Changing an antibody Fv against a Rhodococcus DUF4440 protein

The starting design was an antibody Fv modelled with both its heavy and light chains resting on the target, a DUF4440 domain-containing protein from an unclassified Rhodococcus. The effects described here come from predicted structures and computed outcomes, and real binding may differ. Residues are numbered sequentially along each chain, without an antibody numbering scheme.

Target: MAIEHVIGLEKALLDPATRSSQTELDRLLDPSFEEIGASGRLWTRREMIAALIDAPESEPIKSANFNGRRIADDIVHVTYETWHEDRHARRSSWWRRVDAGWTLLFHQGTPIQAVARKRSADIKTALPR

Starting design: VH: QVQLQQSGADLVRPGASVKLSCTASGFTFTDYLMHWVKQRPEQGLEWIGRINPKTGKAKYAPKFQDKATLTADTSSNTAYLQLSSLTSEDTAVYYCGRIGDYDSWGQGTTLTVSS VL: DIVMTQSQKLMSTSVGDRVSITCKASQIVFQFVAWYQQKPGQSPKPLIYLASKRYTGVPDRFTGSGSGTDFTLTINNVQSDDLADYFCLQDFKSPYTFGAGTKLELK

A model of the two together, with the target as the first chain:
């Protein structure tokens, strides 16, 4: 139940409606949230929210092969794959239990033999792309 | 009980416009993209586009870019497909639906464009 | 646009048989293929998503397989109620595109 719920939250972060909502991002991202982008860039919570809110409308991120594991009483680890435009990546997320539910603590996307692409495109790798 | 209730059959003249409706119940309307699909016996199923009800932003297949307008009314949980400058090529059954992990389709609306 | 080709337009079978309906994408769509059943006068009914996952309420005699470009819907132990048109859909890349359909009829 907790694992399925957290996978649902991960899927919600892929949804364009959530990704364009300051309120939803504030609810789902842990105060300590960080992400490592495909280029190796470390993104802070503030940088990530700003980038998502300013991003133009794009195609939905396709996702599949979700797996969740409870690795501690208050930590769920989620892995999955995404396809967006011509980019394919494996994803890893750590979700933390808080009083009001679960928040995303950390995300990392790893490209799968990425097609050559501009470095600026990697900057728009959003949660959890 | 997830339901997508579509408006009834319509008979319209060439050159007119029409607005088809799709009312959602049993799920949170603003959490899902709403897709529209056209079906003709000899051309099969064609994806028209999708709308994000939360933002009101739509994406269209290129062939429908100048024919169709998608809108949504979150106060009534209703998505709309407006078709303009109607011709006999627009005679079809039109479906609204969710596509993907949560897949559900309305019953379809038959549109007949006749002189 | 990605073309979804169902090379079999009509298939005849008998109750109890196993039938395989194929669908080929013109470019890689990974596992983002769905299958639908449609009976005359009805809307399409979802059967399979993500190439191989059954929607709730779909009998386990319907199985989907494939990835990349080649996809198959298999109906084991065909029942008379399975008489319908079957369509594949790729939902990987806009515009989403459907196969032209395969009609299944009983001998």

Heavy R50, K54 and K57 lay against target P60, A17 and E57, respectively. Salt bridges joined heavy K59 to target E59, heavy D101 to target K11, and light D91 to target K62. Light F30, Q31, F32 and F92 gathered around target W83, while light S94 hydrogen-bonded to target E59. This was the first working design, the best so far against which a mutant was compared.

The first mutant combined heavy L33->P and R50->L with light F30->I and F92->M, and computed binding went down. The model could not place it reliably, so its contacts were unknown. It gave up the arginine over target P60 and aromatic rings against target W83, and proline may have strained the heavy loop, but these effects could not be separated.

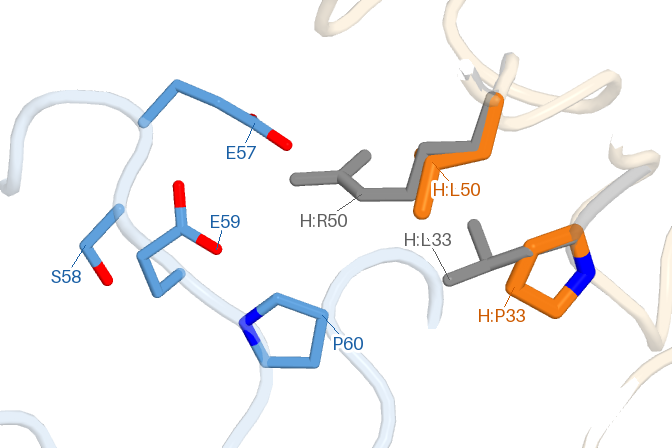
Heavy R50->L and L33->P are laid onto the earlier pose near target E57, E59 and P60, with old side chains gray, new ones orange and target residues blue. The close-ups each come from a single predicted structure, whose polar contacts are dashed; a bond that most other predictions lack is treated as absent in the text.

With heavy D31->S and light Q31->Y, predicted affinity increased. The serine only grazed target D15 and A17, but it removed a negative charge near D15. The tyrosine kept glutamine's contact with target W83, offering it an aromatic surface, although both this position and light F32 lost target A64. Either change could have helped, and both entered the working design.

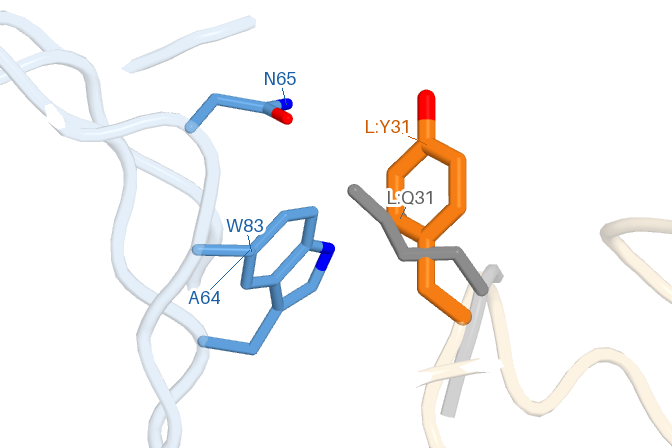
Light Q31->Y is shown with target A64, N65 and W83.

Heavy R50->D with light S94->F was expected to hurt greatly. In the working design, heavy R50 formed a salt bridge with target E59, and light S94 hydrogen-bonded to the same glutamate. No dependable pose emerged, but aspartate would bring a like charge to that site, and phenylalanine has no hydroxyl to offer it.

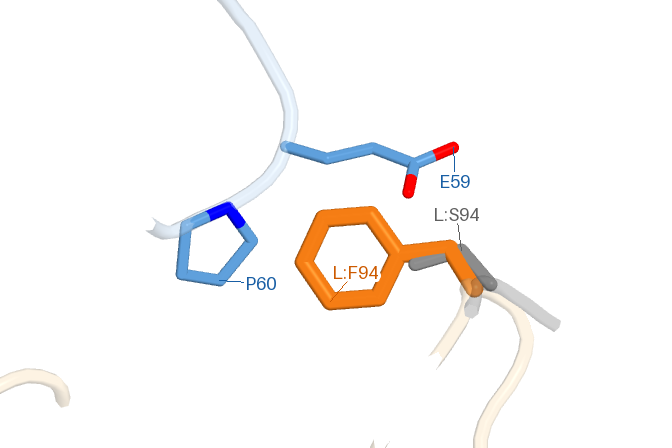
Light S94->F is shown with target E59 and P60.

A mutant carrying heavy K59->Y and light L50->F was less likely to bind, by the model. The phenylalanine reached target A64 and W83, where leucine had only skirted S63 and A64, but light Y31 lost W83 and light F32 lost target S63. Heavy Y59 made no lasting contact in place of the salt bridge to target E59. The new packing apparently did not repay these losses.

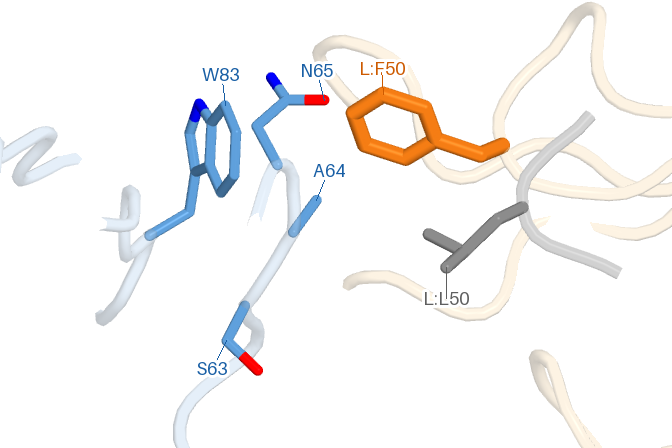
Light L50->F is shown with target S63, A64 and W83.

Computed binding fell sharply with heavy R50->K and K59->H, and the pose was too uncertain to read. Both original residues had formed salt bridges with target E59. Lysine keeps arginine's charge but lacks its flat, hydrogen-bonding guanidinium group, while histidine is shorter than lysine and mostly neutral, so these substitutions may have been less conservative than they looked.

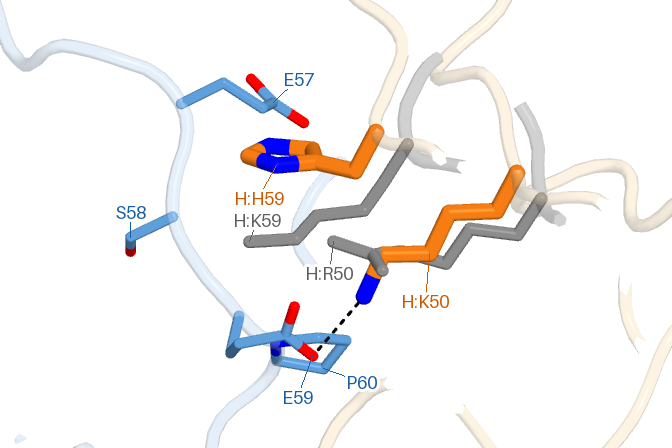
Heavy R50->K and K59->H are shown with target E57, E59 and P60.

Heavy K54->T and D101->E were expected to help. Threonine lay against target S21 as lysine had, and glutamate preserved the salt bridge to target K11 with a longer reach. Nearby, heavy N52 gained a hydrogen bond to target S20, suggesting a better fit along that helix. Both changes were carried forward.

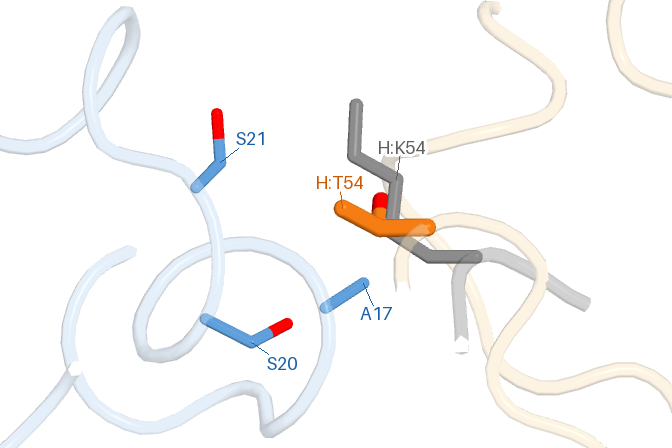
Heavy K54->T is shown with target A17, S20 and S21.

Predicted affinity decreased with heavy L33->Y and N52->G. Tyrosine kept leucine's contact with target P16 and extended to P60. Glycine, however, gave up asparagine's hydrogen bonds to target S20 and the backbone of P16, which plausibly outweighed the extra packing.

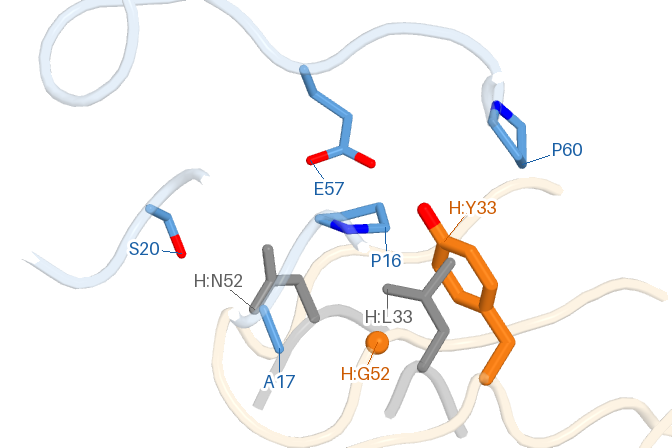
Heavy L33->Y and N52->G are shown with target P16, S20 and P60.

When heavy Y102->E was paired with light S94->K, computed binding went down. Neither residue at heavy 102 held a steady target contact. The lysine replaced serine's hydrogen bond to target E59 with a salt bridge, but heavy R50 and K59 lost their bridges to it, and R50 also left target P60. The new charge seemed to compete with existing partners.

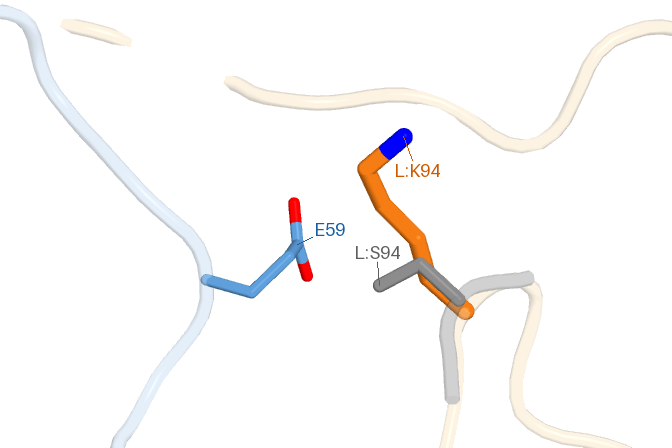
Light S94->K is shown with target E59.

Heavy E101->G with light F30->Q made the design much less likely to bind, by the model. Glutamine still rested on target W83, though without an aromatic ring, whereas glycine abolished the salt bridge to target K11. That bridge was the clearest loss, but neither change was tested alone.

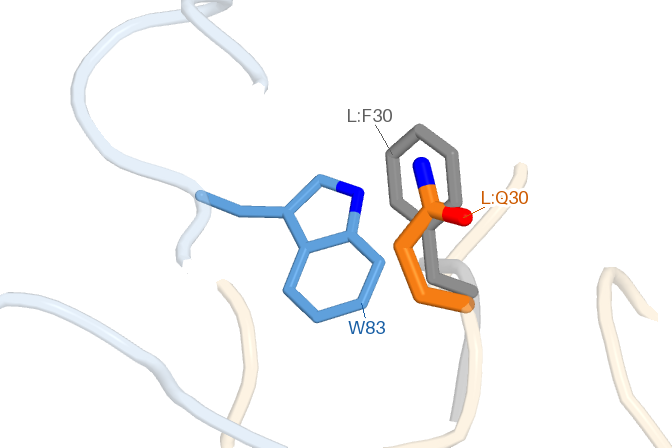
Light F30->Q is shown with target W83.

The next mutant carried heavy Y32->H, T55->N and K57->A with light Y55->F, and predicted affinity rose. Alanine kept lysine's contact with target E57. Heavy H32 and N55 remained at the fringe of the interface, and light F55, like the tyrosine before it, had no steady contact. Heavy N52 gained packing against target A17, but the contacts otherwise explained little. All four changes joined the working design.

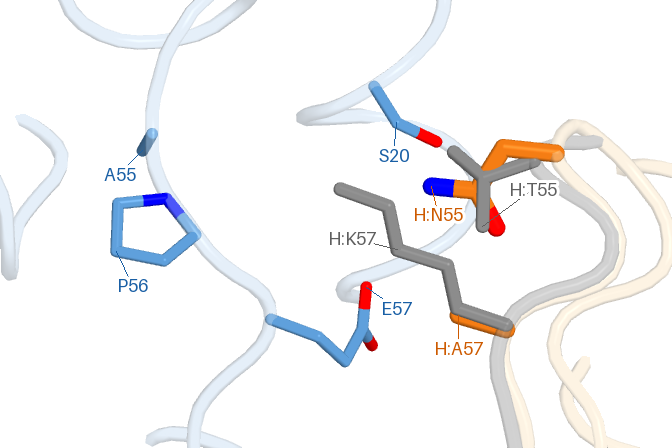
Heavy K57->A and T55->N are shown with target S20, P56 and E57.

Predicted affinity decreased steeply with heavy E101->W and light D91->Y. The original acids had paired with target K11 and K62, respectively. The model found no reliable placement, but bulky neutral rings could not have replaced those salt bridges and may have crowded the lysines.

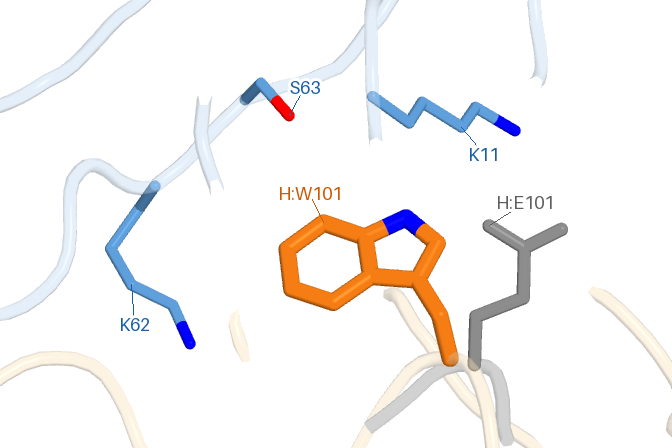
Heavy E101->W is laid onto the earlier pose near target K11, K62 and S63.

Light Y31->F and D91->S were expected to hurt badly. Phenylalanine retained target W83 and added A64. Serine kept the backbone hydrogen bond to target K62, and light Y96 supplied another, but the salt bridge disappeared, as did light F92's packing on that lysine. This suggested that neutral hydrogen bonds were a poor substitute for the charge pair.

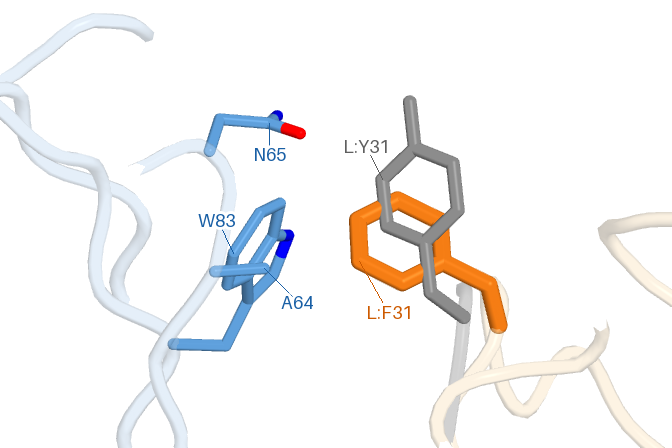
Light Y31->F is shown with target A64, N65 and W83.

With light Y31->M and F92->Y, computed binding went up. Flexible methionine covered target A64 as well as W83. Light Y92 left W83 but stayed against target K62, and it hydrogen-bonded to both the side chain and backbone of target D86, as phenylalanine's ring could not. Light K93 also gained a salt bridge to D86. This added polar anchor may have explained the gain, and both changes were kept.

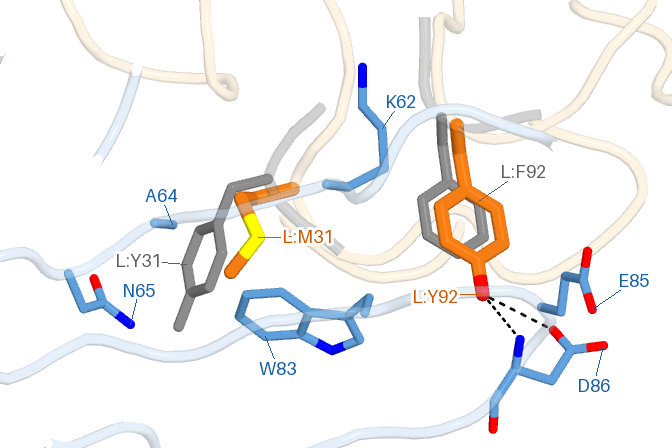
Light F92->Y and Y31->M are shown with target K62, A64, W83 and D86.

A mutant with heavy R50->H and K59->E was far less likely to bind, by the model. Histidine still lay on target P60 but lost arginine's salt bridges to target E57 and E59. Heavy K59 had by then only brushed target E59, yet its replacement put a like charge beside that acid. Lost attraction and new repulsion probably both contributed.

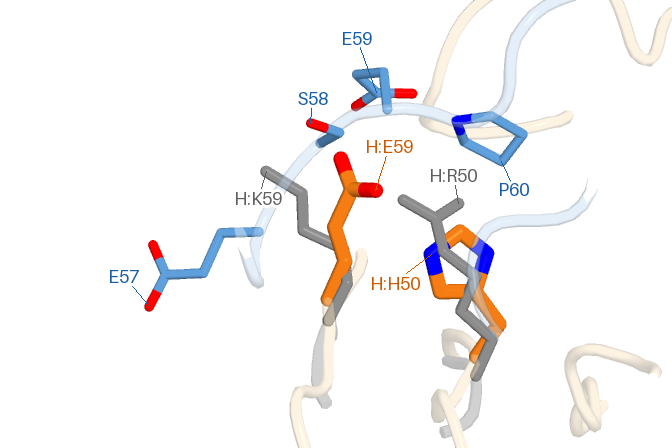
Heavy R50->H and K59->E are shown with target E57, E59 and P60.

The best design overall was therefore the one that introduced light M31 and Y92. Relative to the start, it carried heavy D31->S, Y32->H, K54->T, T55->N, K57->A and D101->E, and light Q31->M, Y55->F and F92->Y. Its predicted affinity was far higher, and its interface was modelled with confidence.

Final design: VH: QVQLQQSGADLVRPGASVKLSCTASGFTFTSHLMHWVKQRPEQGLEWIGRINPTNGAAKYAPKFQDKATLTADTSSNTAYLQLSSLTSEDTAVYYCGRIGEYDSWGQGTTLTVSS VL: DIVMTQSQKLMSTSVGDRVSITCKASQIVFMFVAWYQQKPGQSPKPLIYLASKRFTGVPDRFTGSGSGTDFTLTINNVQSDDLADYFCLQDYKSPYTFGAGTKLELK

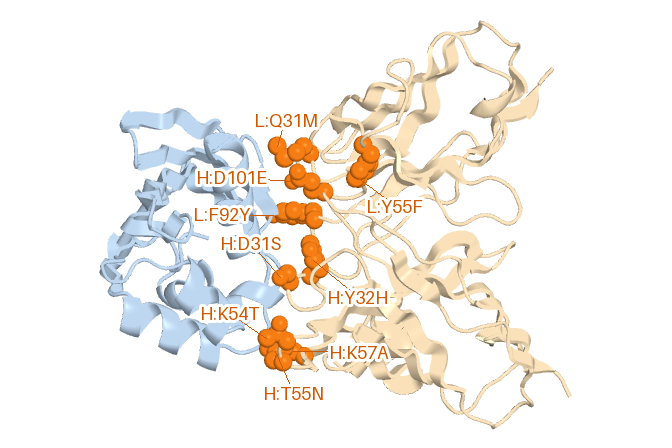
The final complex is shown with the target pale blue, the binder pale orange and side chains that differ from the start as orange spheres.

The predictions favored complementary charges: an acid at heavy 101 for target K11, aspartate at light 91 for target K62, and arginine at heavy 50 for the acidic loop containing target E57 and E59, supported by heavy K59 and a small hydroxyl at light 94. Along the target's P16 to S21 stretch, they favored leucine at heavy 33 for packing and compact hydrogen-bonding residues, heavy N52 and T54. Target W83 suited the nonpolar surface of light F30, M31 and F32, while target D86 suited light Y92 and K93.

Because changes always came in groups, these preferences remained inferences. The predictions argued against removing either acid that faced a target lysine, replacing heavy R50 or stripping away heavy N52's hydrogen bonds. They also disfavored placing an acid, a bulky ring or a competing lysine beside target E59.